# Tuning a nanobody against a Sphingomonas DUF4019 protein

The target is a DUF4019 domain-containing protein from Sphingomonas, and the binder is a 122-residue nanobody.

Target sequence: MFSNLIVAVSALVVADPSNVAVEAAAGEWVALVDQQKWADSWSEAGALFRSQITSVQWAAAVQPVRTPLGVVHSRKLQKVTPTKSLPGAPDGDYRIVEFRTAFANKADAFETVILAREASGWAVNGYFVR

Starting nanobody: QVQLQESGGGLVQAGGSLRLSCAASGTSFEIPLAGWYRQAPGKERELVAGIILDVGKNYADSVKGRFTISRDNAKNTVYLQMNSLKPEDTAVYYCAVMVEYLDEDNPYESYWGQGTQVTVSS

Computed backbone of the complex, before any changes:
Amino acid sequence: MFSNLIVAVSALVVADPSNVAVEAAAGEWVALVDQQKWADSWSEAGALFRSQITSVQWAAAVQPVRTPLGVVHSRKLQKVTPTKSLPGAPDGDYRIVEFRTAFANKADAFETVILAREASGWAVNGYFVR
Amino acid sequence: QVQLQESGGGLVQAGGSLRLSCAASGTSFEIPLAGWYRQAPGKERELVAGIILDVGKNYADSVKGRFTISRDNAKNTVYLQMNSLKPEDTAVYYCAVMVEYLDEDNPYESYWGQGTQVTVSS
């Protein structure tokens, strides 16, 4: 004698976990830049990044970009773009993370954090502000 | 409507030098990332040299010490100086750039040149 069992399966809304991890990695790293911890932001970047630029070269490149902008008022994830082909880099697994950011001295800016997939997780491979 | 124009390829004897140029033209944009790639007949495309911002550089092991990537931001041009050329450097060389537009509609696109032949005779 079979019991009639009606199993209701709720639709699960599953967030894209790669975007969550990627946004978290980018945000945690850029917080070092926000605090003007240039050397720490270099040492916490990915191996490919660190092989291409020295800590001193990085600080010399990023300080004149970020210092004039002042403190961060807000940062909002705008877009995450996956790519396997990144000009100037070996083929791999990359994420281009864009933030829309308001700084004290630039109210409408865009930050780009490029992450590369490494064995330990997503690691920063580039950073640009416009 | 970014266009890349590669130049500077040709025939050269082993031990010689060539300078490749990749001039980018189009509407208002910036080039945060650029690189030179090569493809020899029957082989996969490989990265030769890459440049990030003006200071971060990456080279294939086979060309380190012989090739130098650089760029001139005023001309939107990326260069590859190739010294001490060897027959195994014979390939079609391609420039690639990532463009960051100064507006919001298409923030990033990658563009590839048509290729320029480099032939190194022994």
């Amino acid at each position: 004698m079979f019991s009639n069992l009606i199993v209701a399966v709720s639709a699960l809304v599953v967030a894209d976990p790669s975007n969550v991890a990627v946004e978290a990695a980018a945000g945690e790293w850029v917080a070092l830049v926000d605090q003007q911890k240039w050397a720490d932001s270099w040492s916490e970047a990915g191996a490919l990044f660190r092989s291409q630029i020295t800590s001193v070269q990085w600080a010399a490149a990023v300080q004149p970009v970020r210092t004039p902008l002042g403190v961060v008022h807000s940062r909002k994830l705008q877009k995450v773009t996956p790519t396997k082909s990144l000009p100037g880099a070996p083929d791999g697994d990359y994420r281009i993370v864009e933030f829309r950011t308001a700084f004290a001295n630039k109210a409408d800016a865009f930050e780009t954090v490029i992450l590369a997939r490494e064995a330990s997780g997503w690691a920063v491979n580039g950073y640009f502000v416009r | 409507q970014v266009q890349l124009q590669e130049s500077g390829g040709g025939l050269v004897q082993a031990g010689g030098s060539l300078r490749l140029s990749c001039a980018a033209s189009g509407t208002s944009f910036e080039i945060p990332l650029a690189g030179w790639y090569r493809q020899a007949p029957g082989k996969e495309r490989e990265l030769v040299a890459g440049i990030i911002l003006d200071v971060g550089k990456n080279y294939a092991d086979s060309v380190k010490g012989r090739f130098t990537i650089s760029r001139d931001n005023a001309k939107n041009t990326v260069y590859l100086q190739m010294n001490s050329l060897k027959p195994e450097d014979t390939a079609v060389y391609y420039c690639a750039v990532m463009v960051e537009y100064l507006d919001e509609d298409n923030p990033y696109e990658s563009y590839w040149g048509q290729g320029t032949q480099v032939t190194v005779s022994s």

The site combines a loop (target L86 to D91), a strand surface bearing target E98, T112, F128 and R130, and a helical edge near target Q52. Numbering runs sequentially along each chain, without an antibody scheme. All structures and binding effects here, however plausible, are computed rather than measured.

## 1. L53E

Would L53E, in CDR2, strengthen the binder's predicted grip?

No, predicted binding stays roughly where it was, and the starting design remains the best so far. Leucine rests against target F128, and so does glutamate. Its methylene groups may supply enough nonpolar surface to meet the ring despite the charged tip.

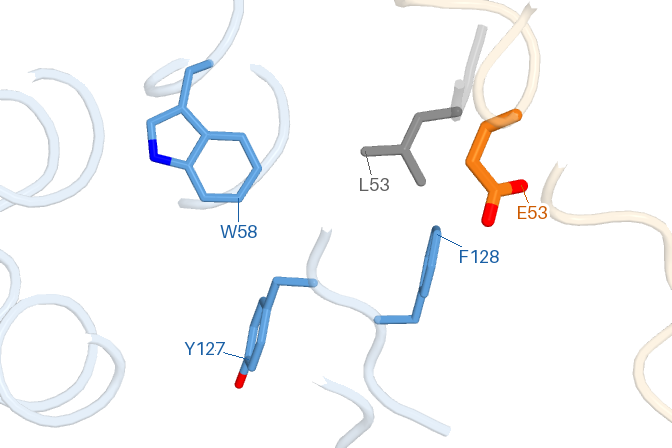
L53E beside target W58, Y127 and F128, with the old side chain gray, the new one orange and target residues blue. The close-ups each come from a single predicted structure, whose polar contacts are dashed; the text counts only contacts that most of the models share.

## 2. I52Q, G56S and S110Y

What happens to modelled binding with I52Q and G56S in CDR2 and S110Y in CDR3?

It stays about the same, so none is kept. Binder residue 52 trades contact with target F128 for a hydrogen bond to the target N125 backbone, while residue 56 remains peripheral. Binder Y110 keeps target P87 and reaches I96, which binder M98 loses. These exchanges may cancel out.

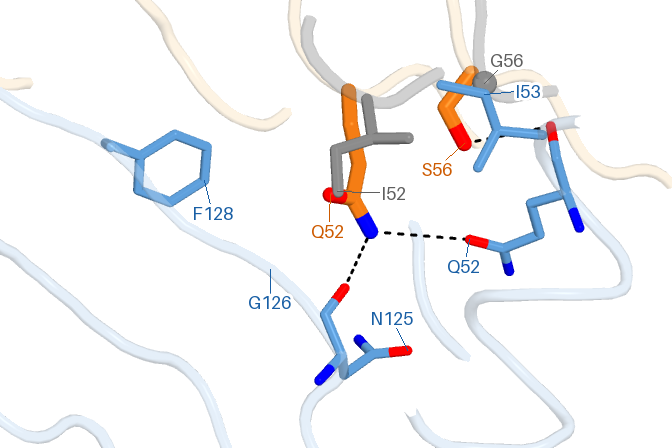
I52Q and G56S near target Q52, I53, N125 and F128.

## 3. L33M, G35S and I51T

Are L33M and G35S in CDR1, with I51T in CDR2, likely to strengthen predicted binding?

No, predicted binding is far weaker, and the candidate is dropped. Originally, binder L33 touches target L86, P87 and F128, while binder G35 and I51 graze the target loop. The altered binder cannot be placed reliably, so no new contacts explain the loss.

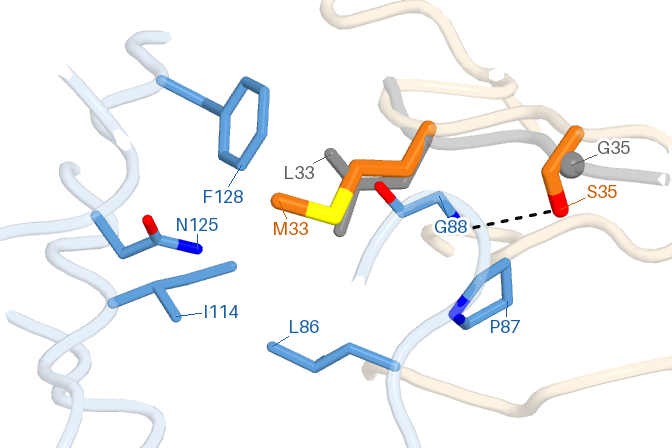
L33M and G35S near target L86, P87, G88 and F128.

## 4. G50Q, N58H and E104R

Are G50Q and N58H in CDR2, with E104R in CDR3, expected to enhance or reduce affinity?

They are expected to reduce it greatly and are discarded. Beforehand, binder G50 skims target G88, binder N58 meets target Q52, and binder E104 forms a salt bridge with target R100. No dependable pose emerges afterward. Crowding at the loop and charge repulsion are both possible, but neither is isolated.

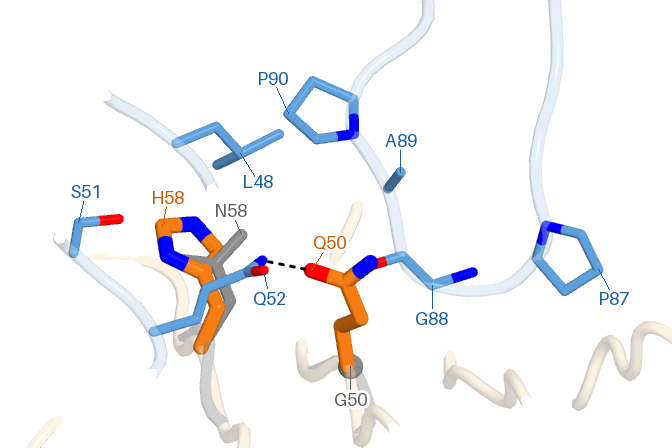
N58H and G50Q near target L48, Q52 and G88.

## 5. L33Y

Would L33Y tighten the modelled grip?

No, it stays roughly where it was, and leucine remains. Tyrosine preserves the contacts with target L86, P87 and F128 and adds a hydrogen bond to the target N125 backbone. Binder Y108 gains target F128, but binder I52 loses it and binder M98 leaves target I96. The larger ring seems to redistribute contacts without net benefit.

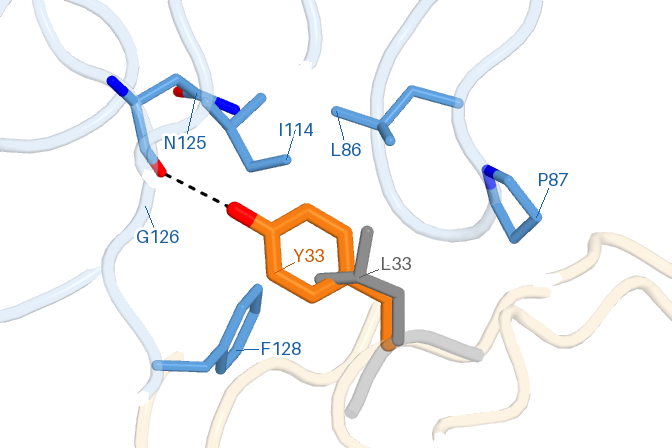
L33Y among target L86, P87, N125 and F128.

## 6. L33I, L53V and P107V

What happens to predicted binding with L33I, L53V and P107V, one in each CDR?

It falls sharply, so the starting design stands. Binder residue 33 retains only target P87. Binder residues 52 and 53 both leave target F128, and binder residue 107 leaves target E98, although binder N106 gains target F110. Uncovering F128 may contribute, but no single change can be blamed.

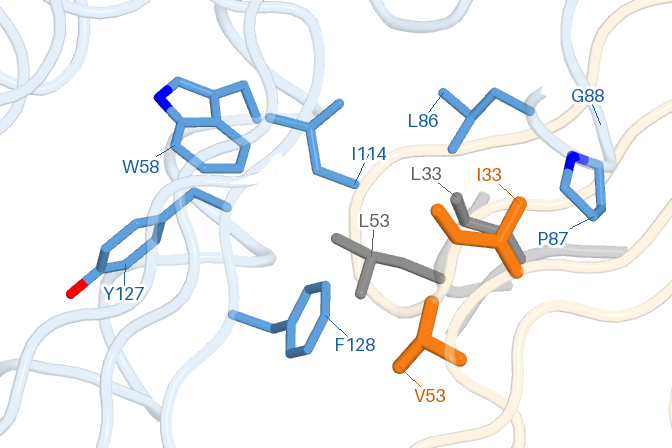
L33I and L53V near target L86, P87 and F128.

## 7. G50H, L53V and Y108A

Are G50H and L53V in CDR2, with Y108A in CDR3, likely to improve modelled binding?

No, it is predicted to be much weaker, and the changes are set aside. Alanine lacks the ring and hydroxyl with which binder Y108 covers target E98 and T112 and hydrogen-bonds to the latter. Histidine adds bulk near target G88, and valine shortens a side chain that met target F128. Without a trustworthy pose, the cause remains open.

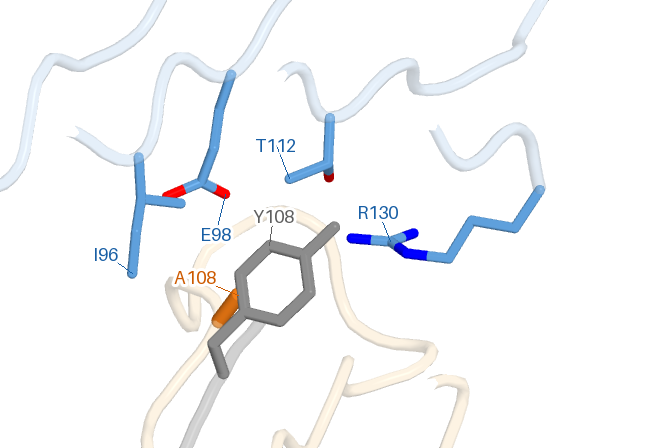
Y108A near target I96, E98, T112 and R130.

## 8. L33N

Is L33N expected to enhance or reduce affinity?

It is expected to enhance it, and this candidate becomes the best design so far. Where leucine lay against target L86, P87 and F128, asparagine only brushes the last two. The pose shifts: binder L53 reaches target I53 and W58, and binder V55 reaches target Q57.

Meanwhile, binder I52 leaves target F128, binder M98 leaves target I96, and binder Y108 loses its hydrogen bond to target T112. A compact polar side chain may let CDR2 settle more favorably against the helical edge.

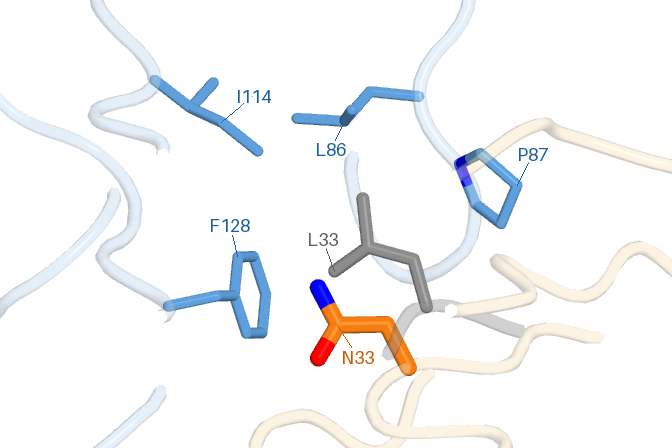
L33N beside target L86, P87, I114 and F128.

## 9. D54L, M98L and E104D

Would D54L in CDR2, with M98L and E104D in CDR3, strengthen the predicted grip?

Yes, predicted binding strengthens, and all three are carried forward. Binder D54 had no stable partner, whereas leucine meets target V65, a suitable nonpolar match. Binder M98 touched target L86, P87, I114 and F128, but leucine keeps only P87. Binder residue 104 loses its faint contact with target F110.

The pose shifts again. Binder R45 hydrogen-bonds to target S85, and binder V55 settles on target F49 and Q52. Binder I52 leaves target Q52, and binder L53 leaves target I53 and W58. The new hydrophobic contacts plausibly help, though the credit belongs to the group.

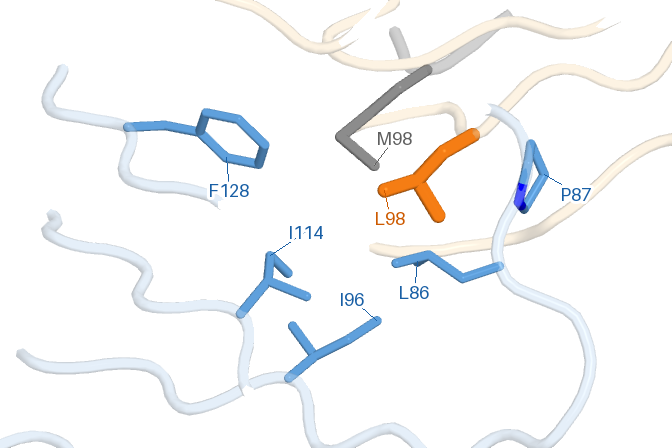
M98L near target L86, P87, I114 and F128.

## 10. K57T

What does K57T, in CDR2, do to computed binding?

It stays put, and lysine is retained. Either side chain only grazes target Q52, which suggests that little depends on lysine's length or charge here.

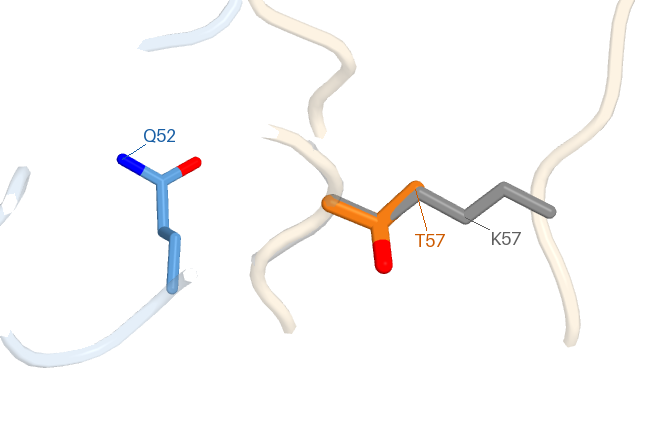
K57T beside target Q52.

## 11. V55N

Is V55N, in CDR2, likely to strengthen predicted binding?

No, it is predicted to weaken it, so valine stays. Valine nestles against target F49 and Q52, while asparagine finds no lasting partner. Binder L53, L54 and P107 also lose target F128, V65 and E98 respectively, despite new contacts from binder N33 and I52. A nonpolar side chain probably suits the F49 ring better and steadies its neighbors.

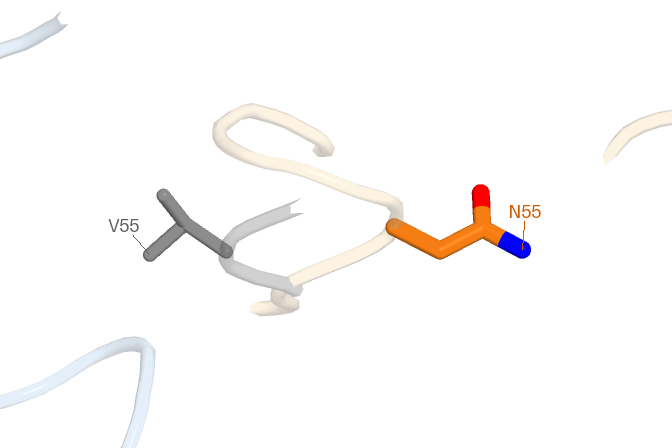
V55N, with the old binder laid onto the new pose.

## 12. I52P

Is I52P expected to raise or lower affinity?

It is expected to lower it substantially and is not kept. Isoleucine now sits against target G88, a contact proline cannot hold. Binder R45, L54 and V55 lose target S85, V65 and F49 respectively, although V55 finds target I53. Proline's constrained backbone may distort CDR2.

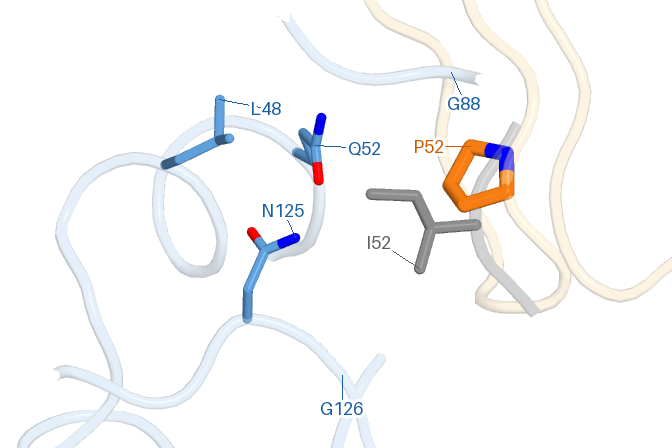
I52P near target L48, Q52, G88 and N125.

## 13. L53G

Would L53G give a firmer predicted hold?

No, the predicted hold is far weaker, and leucine stays. Glycine gives up target F128, while binder R45 loses its hydrogen bond to target S85 and binder N58 leaves target L48. Since glutamate was tolerated in the starting design, this position may need reach more than strict hydrophobicity.

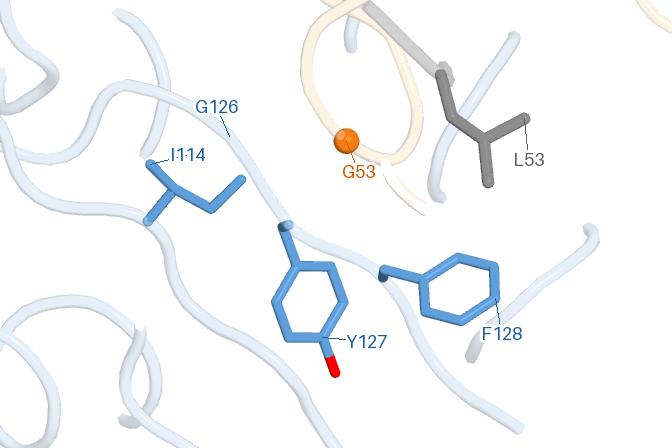
L53G near target G126, Y127 and F128.

## 14. P32K, L102D and Y108L

What happens to modelled binding with P32K in CDR1 and L102D and Y108L in CDR3?

It increases, making this the best design so far. Binder residue 32 touches target F128 before and after. Binder L102 scarcely reached target R130, but aspartate forms a salt bridge with it. Binder L108 keeps target E98 and T112 and gains F128, giving up tyrosine's contact with target I96 and hydrogen bond to T112.

The binder D103 backbone also bonds to target R130, and binder D104 meets target F110, though close to the like-charged target D108. Better pairing with R130 is an appealing explanation, but this candidate alone cannot apportion the gain.

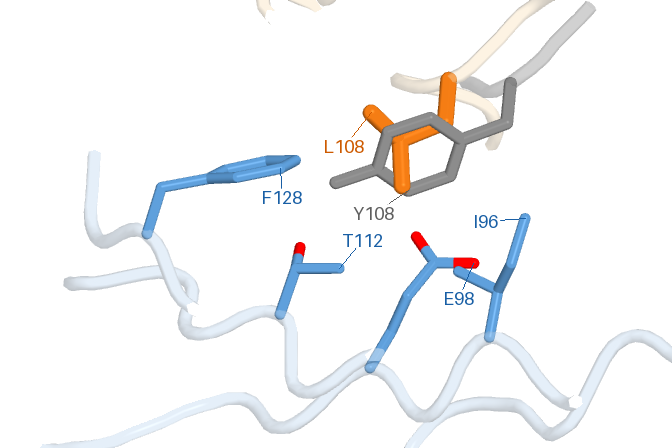
Y108L near target I96, E98, T112 and F128.

## 15. K32P

Is the reversal K32P likely to strengthen computed binding?

No, computed binding weakens, so lysine is kept. Both residues lie against target F128, and with proline the binder Y101 backbone even gains a hydrogen bond to target R130. This single change shows that lysine contributes in this setting, although the contacts do not explain why.

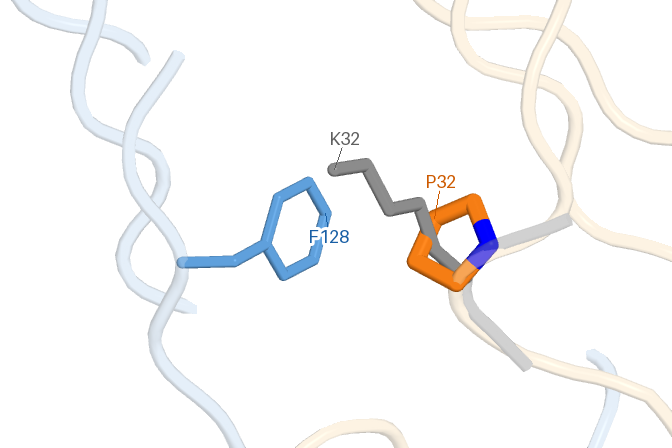
K32P beside target F128.

## 16. K32P, L98I and Y101R

Is K32P, joined by L98I and Y101R in CDR3, expected to enhance or reduce affinity?

A large reduction is expected, and the candidate is dropped. Binder residues 32 and 98 still meet target F128 and P87 respectively. Binder R101 makes a backbone hydrogen bond to target R130, which tyrosine only skimmed, but binder D103 loses its own. Proline is already unfavorable alone, and a positive charge near R130 may add to the cost.

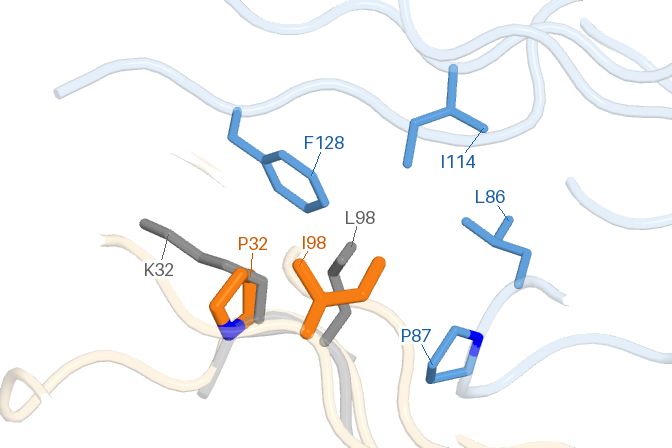
L98I and K32P near target L86, P87, I114 and F128.

## 17. A34V, E100Q and S110D

Would A34V in CDR1, with E100Q and S110D in CDR3, strengthen the modelled grip?

No, it weakens greatly in the model, and none is adopted. Binder E100 touched target F128 and formed a salt bridge with R130, while binder S110 met target P87 and binder A34 grazed that loop. The pose moves, and none of the replacements holds a contact. Hydrogen bonds from binder R45, N58 and D103 also disappear. Losing the salt bridge may matter, but its share is unknown.

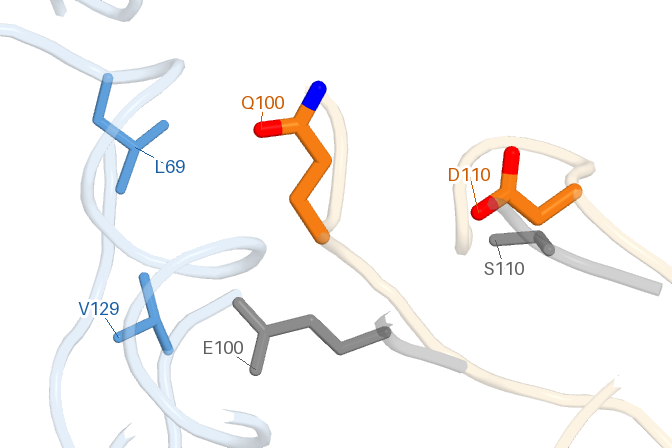
E100Q and S110D with target L69 and V129, the old binder laid onto the new pose.

## 18. G56K

What happens to predicted binding with G56K in CDR2?

It drops steeply, so glycine stays. Glycine only skirts target Q52, whereas lysine presses against target Q52 and I53. Binder L53 gains target W58, but binder R45, L54 and V55 lose target S85, V65 and F49 respectively. Serine was tolerated within an earlier group, so lysine's bulk or charge may be displacing more useful contacts.

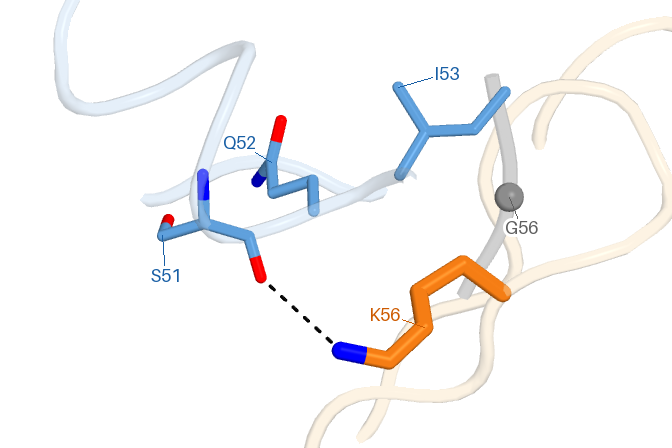
G56K beside target S51, Q52 and I53.

## What this target wants from a binder

The overall best is candidate 14, predicted to bind far better than the start. It carries P32K, L33N, D54L, M98L, L102D, E104D and Y108L.

Final sequence: QVQLQESGGGLVQAGGSLRLSCAASGTSFEIKNAGWYRQAPGKERELVAGIILLVGKNYADSVKGRFTISRDNAKNTVYLQMNSLKPEDTAVYYCAVLVEYDDDDNPLESYWGQGTQVTVSS

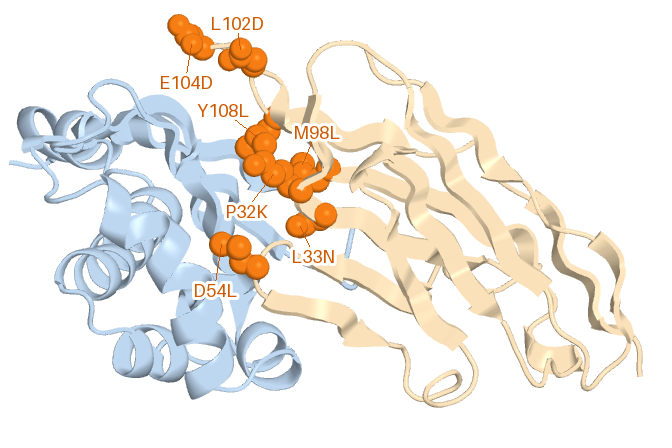
The final complex, with the target pale blue, the binder pale orange and side chains that differ from the start as orange spheres.

The predictions favor a close fit along the target's loop. Binder Y37 and N33 hydrogen-bond to its backbone, binder R45 pairs with target S85 and D91, and binder L47, I52, A96, L98 and S110 lie against it. At binder position 33, compact, polar asparagine fares better than leucine or tyrosine.

On the strands, the favored design surrounds target F128 with aliphatic surface from binder K32, L53 and L108, and offers target R130 the acidic binder E100 and D102. At the helical edge, nonpolar binder L54 and V55 meet target V65 and F49. Single changes support K32, V55 and a side chain with reach at 53, while L54, E100, D102 and L108 are tested only in groups.

The predictions argue against proline at binder positions 32 and 52, glycine at 53, asparagine at 55 and lysine at 56. More tentatively, they favor leaving binder G50 small and E100 charged.